The target is eukaryotic translation initiation factor 4E-1 from Schistocephalus solidus.

Target sequence: MSSQAVAHSDITYTAATAGPDDATAAVASGSPGTKARSTAAKTEGGKKKRKQHPLNSTWQFFINEIPEKKLDKDGQVIHDGHRIRSLGKCSTVEEFWEEFRPTAKPSNLENTEGFFLMREPFDPQWEKPEHSSGGRWRLRAERGAANYLWCELAMCAVGEKLQTLLDENNSIVGVGCSPRPSSIVIEIWTSNTDFESSDTSGFSAKLNELLPKSLYFKLVYYEKFADKAKGK

Starting minibinder sequence: MRDPPDQRFELVNRFKKYLLELVRANDDDEDEEELEEAAERFEEIMMEFLEDFFDDDFRDDDDADFDDDDDDDDDD

Modelled complex:
């Protein structure tokens, strides 16, 4: 496990401990918190203000990174590992691009690092209890397509186009993009693991129709987080 | 085969389509002029973003600066 101790604190503490809100989570496709229509400020003093356009959810970017080495008081290297760090949130189309920009180039990441975009309040720590009913699709793609594919996936997530590939009782929890030496690993996280999630050929076909034809991916399988916790 | 004129133009059009569909689904009362303004705004935002995005990936020889940086091309 590569997460450093503090990575999940940014999300977990902010999203609150909303364990009893499972029914609200089932409405995650459009309901996080009575979101204010706060950005319809088009009537300010005779000036025309551009209206912001809400997303269906608040989404948050993360990086799973290899932190800089630190030394303890004896000069020894503290254990290396990965740290999940929160980057920024977006609730509107306009904010999405501002918050996406720091993650725009997964090609600059070290191998095994990754960018993730998660529907609030989830973070990309599959071990957490809030993920126990869910799972993720895993794909591999060519490294040369990394930046373009990540941008497409992020757009399809916040635009709810990935959501159209699922049954109505399932939802997209997040997406991830992690380079490897000869490929890039793509993750698409879902909220449940019911019977349709085992239909790899069907999901792969739908995803190929959604994404540009120039983007190839292969080896699509689904991993249930509950099974991973047992067999790990 | 002719290169598509510009992969960024295709990405912009796909993005505009997806996000305008989201806007329309969330607000049926939005009239056509407001949707056109939203489309222009989304295109503006994307074009500004994509200026940096594709310059690194395509390394066009039209920019003579490539030759000045020939030593660092080995890593990229």
């Amino acid at each position: 496990m590569s997460s450093q101790a503090v990575a999940h604190s940014d999300i977990t503490y902010t999203a609150a401990t909303a364990g009893p809100d499972d029914a609200t989570a089932a409405v995650a496709s459009g309901s996080p918190g009575t979101k204010a229509r706060s950005t319809a400020a088009k009537t300010e003093g005779g000036k025309k203000k551009r209206k912001q356009h809400p997303l269906n959810s608040t989404w948050q970017f993360f990086i799973n990174e290899i932190p800089e080495k630190k030394l303890d008081k004896d000069g020894q290297v503290i254990h290396d590992g990965h740290r999940i760090r929160s980057l920024g949130k977006c609730s509107t189309v306009e904010e999405f691009w501002e918050e996406f920009r720091p993650t725009a180039k997964p090609s600059n990441l070290e191998n095994t690092e990754g960018f993730f975009l998660m529907r609030e309040p989830f973070d990309p720590q599959w071990e957490k209890p809030e993920h126990s009913s869910g799972g993720r699709w895993r794909l591999r793609a060519e490294r040369g397509a990394a930046n373009y594919l990540w941008c497409e996936l992020a757009m399809c997530a916040v635009g709810e186009k990935l959501q159209t590939l699922l049954d109505e009782n399932n939802s997209i929890v997040g997406v991830g993009c992690s380079p490897r030496p000869s490929s890039i690993v793509i993750e698409i996280w879902t909220s449940n693991t019911d019977f349709e999630s085992s239909d790899t050929s069907g999901f792969s076909a739908k995803l190929n129709e959604l994404l540009p034809k120039s983007l190839y991916f292969k080896l699509v399988y689904y991993e249930k987080f509950a099974d991973k916790a047992k067999g790990k | 085969m002719r290169d598509p004129p510009d992969q960024r133009f295709e990405l912009v059009n796909r993005f505009k389509k997806y996000l305008l569909e989201l806007v329309r689904a969330n607000d049926d009362d939005e009239d056509e002029e407001e949707l056109e303004e939203a489309a222009e705004r989304f295109e503006e935002i994307m074009m500004e973003f994509l200026e940096d995005f594709f310059d690194d990936d395509f390394r066009d020889d039209d920019d003579a600066d490539f030759d000045d940086d020939d030593d660092d091309d080995d890593d990229d």

All structures and effects on binding described here are computed predictions, not measurements.

## Variant 1

Mutating the binder's phenylalanine 49 to glutamate and aspartate 56 to glutamate is predicted to be neutral, so the starting design remains the reference. Phe49, in the second helix, lies against target Trp97, Phe100, Arg101 and Ala104. Glu49 keeps only Arg101, forming a salt bridge as the binder shifts, which may offset the lost hydrophobic packing. Loop position 56 makes no lasting contact either way.

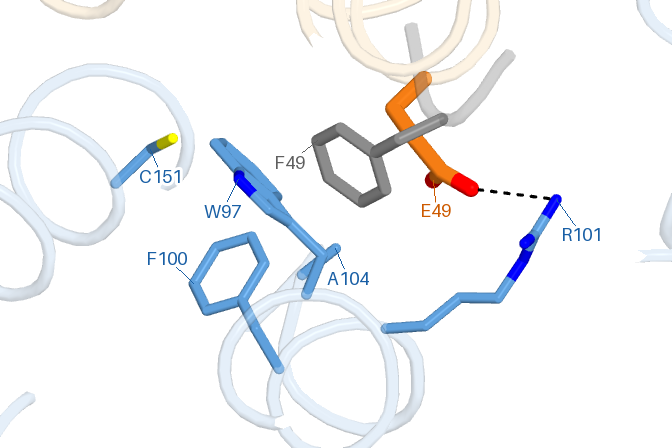
Phenylalanine 49 to glutamate near target Trp97, Phe100 and Arg101, with the old side chain gray, the new one orange and target residues blue. Dashes in these pictures mark polar contacts in a single prediction; the description keeps to bonds found in a majority of the models.

## Variant 2

Phenylalanine 42, glutamate 48 and phenylalanine 53 all change to leucine, giving a poorer predicted binder. In a shifted pose, position 42 trades target His53 and Val93 for Glu94, while position 53 trades Ala104 for Lys105 and keeps Asn147. Position 48 stays off the interface. Leucine may fill the two aromatic sites less well.

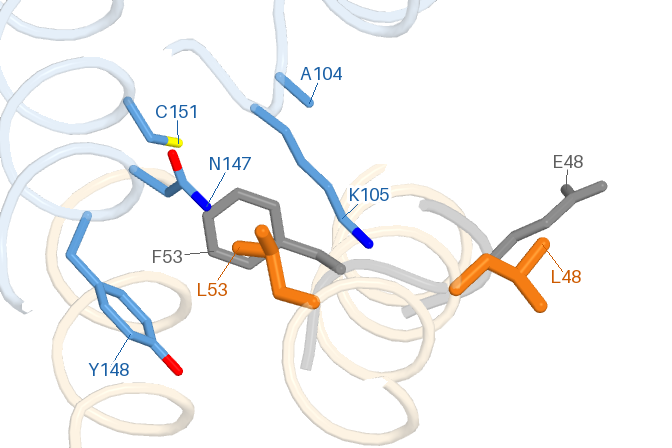
Phenylalanine 53 to leucine and glutamate 48 to leucine, with target Ala104, Lys105 and Asn147.

## Variant 3

With tyrosine 18 to glutamine, valine 23 to asparagine and methionine 46 to serine, the design is far less likely to bind, by the model. In the reference, Tyr18 and Val23 of the first helix meet target Cys156 and Lys161, and His53, respectively, while Met46 rests on Trp97. The variant has no reliable placement, plausibly because three packing side chains turn polar at once.

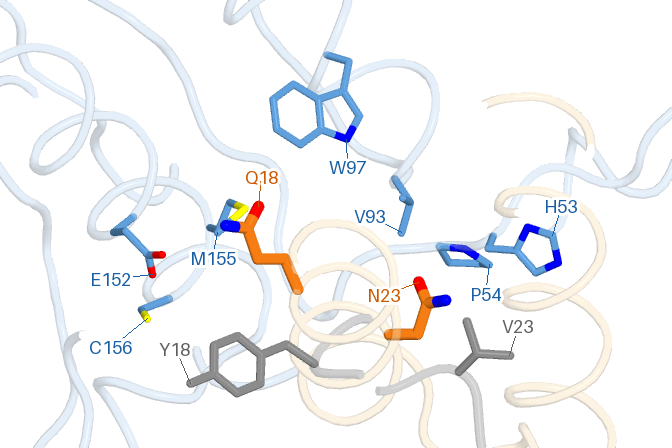
Tyrosine 18 to glutamine and valine 23 to asparagine, laid onto the reference pose near target His53, Met155 and Cys156.

## Variant 4

Leucine 11 to arginine and tyrosine 18 to isoleucine together are predicted to stabilize the complex, and this variant becomes the reference. Arg11 retains Leu11's packing against target Tyr148 but not Glu152. Ile18 retains Lys161 but leaves Cys156. Arginine's long aliphatic stem can cover an aromatic ring much as leucine does, yet these reduced contacts do not explain the gain.

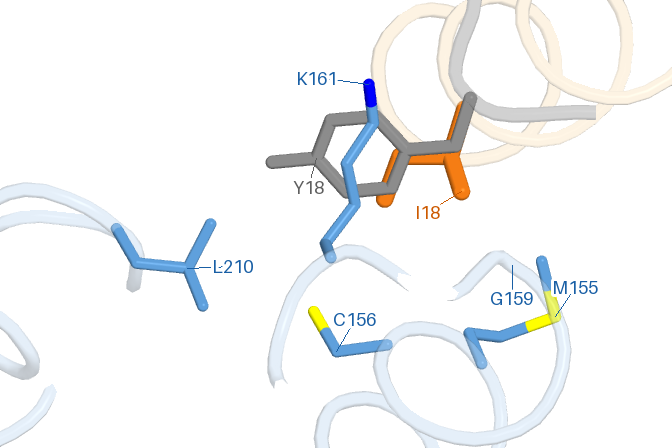
Tyrosine 18 to isoleucine, with target Met155, Cys156 and Lys161.

## Variant 5

Predicted binding is weaker after phenylalanine 42 to serine, isoleucine 45 to lysine and aspartate 52 to glycine. Ser42 only grazes target Val93 and Trp97, giving up the ring's packing on His53 and Val93. Lys45 still lies on Trp97, and the Gly52 backbone hydrogen-bonds to Lys105. The pose moves, and binder Phe66 loses target Glu142 and Lys218. A less hydrophobic, less stable second helix is a possible cause.

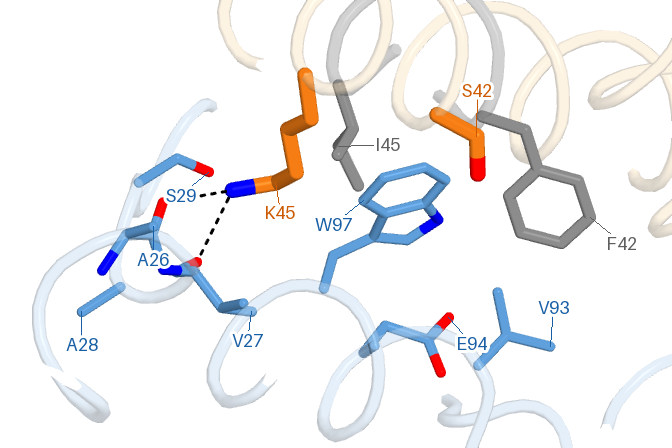
Isoleucine 45 to lysine and phenylalanine 42 to serine, near target Val93, Glu94 and Trp97.

## Variant 6

Glutamate 34 to arginine with phenylalanine 58 to tyrosine leaves predicted binding about the same, and neither is kept. Position 34, in the second helix, loses a marginal contact with target Lys51. In the binder's long C-terminal tail, Phe58 only brushes target Gly144, whereas Tyr58 settles against Tyr148 without evident benefit.

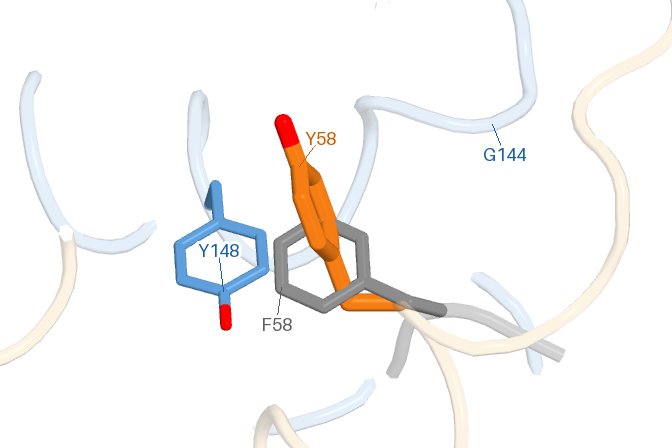
Phenylalanine 58 to tyrosine, with target Gly144 and Tyr148.

## Variant 7

Leucine 22 to valine and aspartate 67 to phenylalanine are jointly predicted to be neutral, so the reference stands. Valine preserves the first helix's contacts with target Leu55 and Gly159, suggesting that a smaller hydrophobic group suffices. In the tail, Phe67 exchanges a salt bridge to target Lys218 for packing against Arg140, Ala141, Glu142 and Lys218, apparently an even trade.

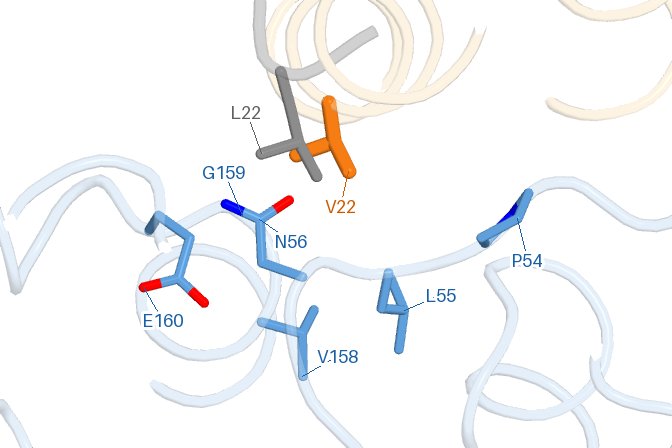
Leucine 22 to valine, beside target Leu55, Val158 and Gly159.

## Variant 8

Methionine 46 to leucine and aspartate 52 to glutamate yield a better predicted binder, which becomes the reference. Leu46 covers target Trp97 as methionine does, with a less flexible side chain. Asp52 scarcely reaches target Lys105, but Glu52, one methylene longer, forms a salt bridge with Arg101. Binder Asp71 also pairs with target Arg140. Either mutation could account for the improvement.

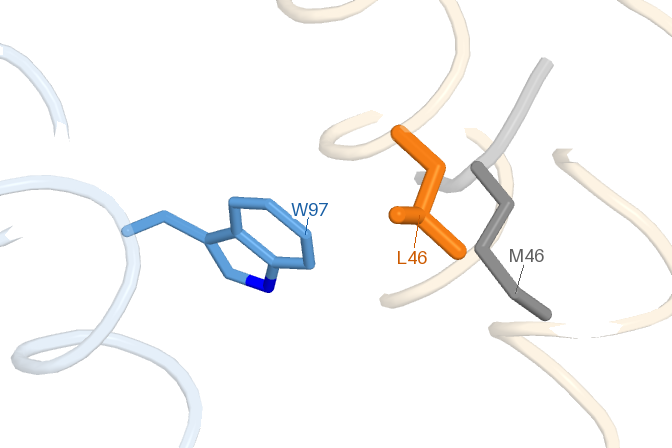
Methionine 46 to leucine, against target Trp97.

## Variant 9

Combining leucine 19 to phenylalanine, glutamate 36 to tyrosine and phenylalanine 42 to methionine is predicted to be deleterious. Phe19 extends leucine's contacts with target Val93 and Met155 to Phe96, Trp97 and Val158, while position 36 stays uninvolved. However, Met42 no longer packs against target His53 and only skims Val93 and Trp97 in a shifted pose. Every variant lacking Phe42 has fared worse, which suggests that its ring matters, although none changes it alone.

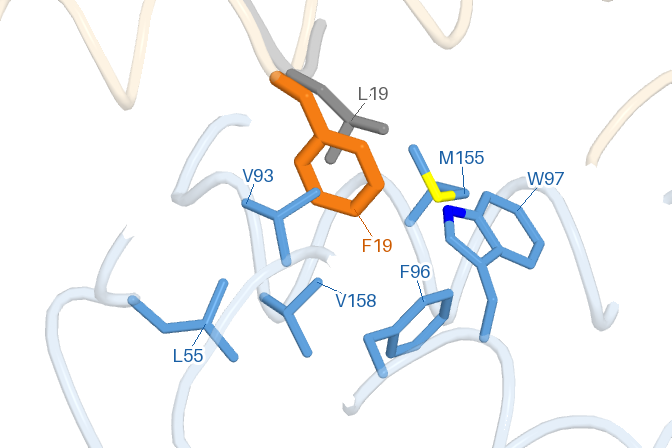
Leucine 19 to phenylalanine, among target Val93, Phe96, Trp97, Met155 and Val158.

## Variant 10

Isoleucine 18 to methionine, glutamate 36 to aspartate and phenylalanine 66 to leucine make little difference to predicted binding and are not retained. Met18 adds target Met155 and Cys156 to the Lys161 contact, and position 36 still has no partner. Leu66 keeps target Arg140 and Ala141 but loses Glu142 and Lys218 as the pose shifts. Gains on the helix may balance losses in the tail.

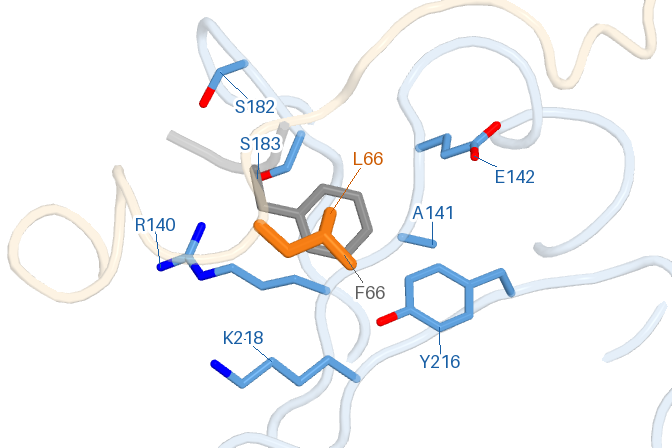
Phenylalanine 66 to leucine, with target Arg140, Ala141, Glu142 and Lys218.

## Variant 11

With aspartate 31 to glutamate, alanine 64 to isoleucine and aspartate 75 to phenylalanine, the design is about as likely to bind, by the model, and the reference is unchanged. Position 31, between the helices, has no steady partner. Ile64 firms up alanine's slight contact with target Glu142, while position 75 remains peripheral, near Asn64. Binder Arg11 gains a salt bridge to target Glu152 as Arg14 loses its hydrogen bond to the Leu210 backbone, changes that may cancel.

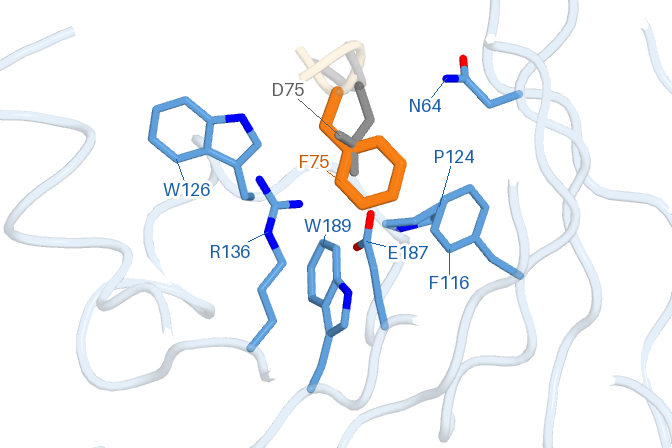
Aspartate 75 to phenylalanine, near target Asn64 and Trp126.

## Variant 12

Asparagine 26 to valine with methionine 47 to glutamate is predicted to destabilize the complex severely, leaving no dependable pose. Asn26, late in the first helix, hydrogen-bonds to target Asn56, which a valine side chain cannot do. Met47 has no steady target contact, making the lost bond the more obvious explanation, though Glu47 might disturb the binder's own fold.

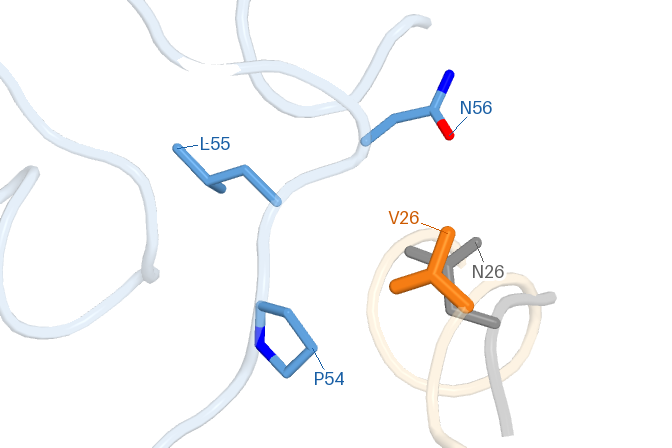
Asparagine 26 to valine, with target Pro54, Leu55 and Asn56.

## Variant 13

Predicted binding is stronger with arginine 2 to leucine, leucine 50 to phenylalanine and aspartate 61 to phenylalanine, and this becomes the reference. None of the old residues holds the target, nor does Leu2. Phe50 just reaches target Cys151, while Phe61 lies against Ala145, Leu215 and Tyr216, plausibly giving the acidic tail a hydrophobic anchor. The pose also shifts, bringing binder Phe15 onto target Trp97 and Asp57 into a salt bridge with Lys105, while Asp71 releases Arg140. The mutations' separate contributions are unresolved.

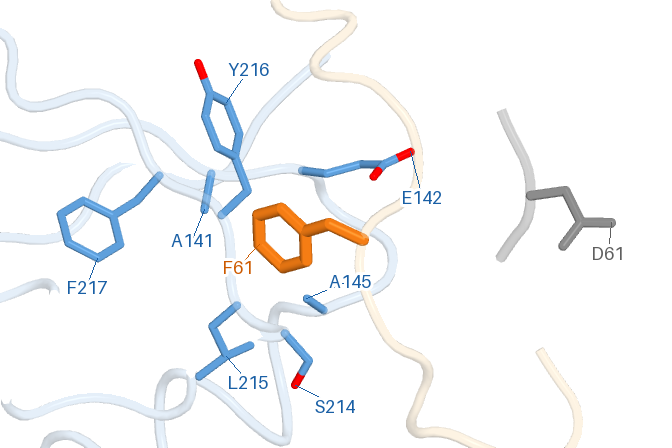
Aspartate 61 to phenylalanine near target Ala145, Leu215 and Tyr216, with the old binder laid onto the new pose.

## Variant 14

Isoleucine 18 to proline, with phenylalanine 50 back to leucine, gives a much poorer predicted binder. Pro18 keeps target Met155 and Lys161 and adds Cys156, while Leu50 loses the slight Cys151 contact. The pose changes, and binder Phe15 leaves target Trp97. Proline lacks a backbone amide hydrogen and probably distorts the first helix. It is the likelier cause, since earlier references accommodate Leu50.

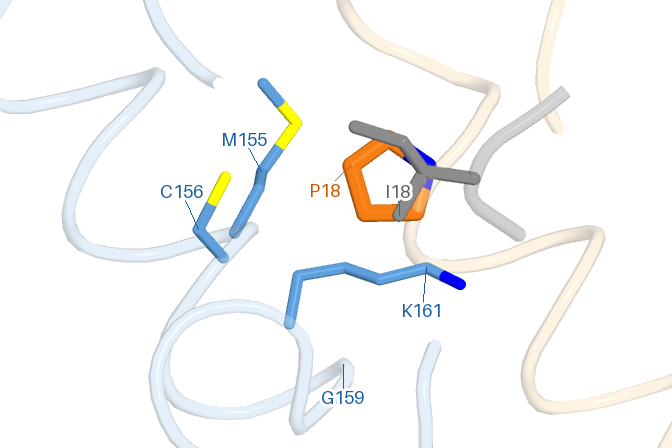
Isoleucine 18 to proline, with target Met155, Cys156 and Lys161.

## Variant 15

Lysine 16 to arginine and glutamate 48 to aspartate are predicted to be neutral and are not adopted. Position 16 has no steady partner either way. Asp48 turns glutamate's marginal contact with target Arg101 into a salt bridge, but the pose shifts and binder Asp57 loses its bridge to Lys105, perhaps offsetting the gain.

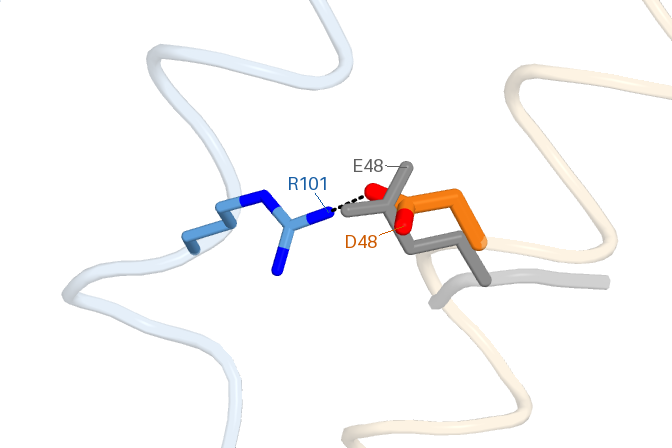
Glutamate 48 to aspartate, beside target Arg101.

## What the target favors

The best design is variant 13, a far better predicted binder than the start, with a confidently modelled interface. It carries Leu2, Arg11, Ile18, Leu46, Phe50, Glu52 and Phe61.

Final sequence: MLDPPDQRFERVNRFKKILLELVRANDDDEDEEELEEAAERFEEILMEFFEEFFDDDFRDFDDADFDDDDDDDDDD

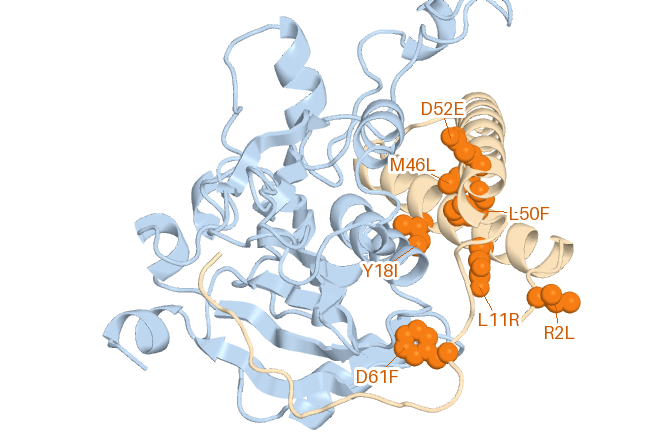
The whole final complex, with the target pale blue, the binder pale orange and side chains that differ from the start as orange spheres.

The predictions favor two intact helices presenting hydrophobic side chains to target Val93, Trp97 and Met155, through binder Phe15, Ile18, Leu19, Phe42, Ile45 and Leu46. Position 42 appears to need its aromatic ring against target His53 and Val93, whereas position 18 accepts isoleucine or methionine. Phe49 also covers target Trp97, although glutamate is tolerated there.

Around this core, the modelled complex pairs binder Arg14 with target Glu152, Glu21 with Lys161, Glu52 with Arg101 and Asn26 with Asn56. In the tail, it favors a hydrophobic group such as Phe61 against target Leu215 and Tyr216.

The predictions argue against proline within the first helix, several polar replacements on the packing face, and loss of Phe42 or Asn26, although each is tested only alongside other mutations. Extra peripheral contacts often bring no predicted gain.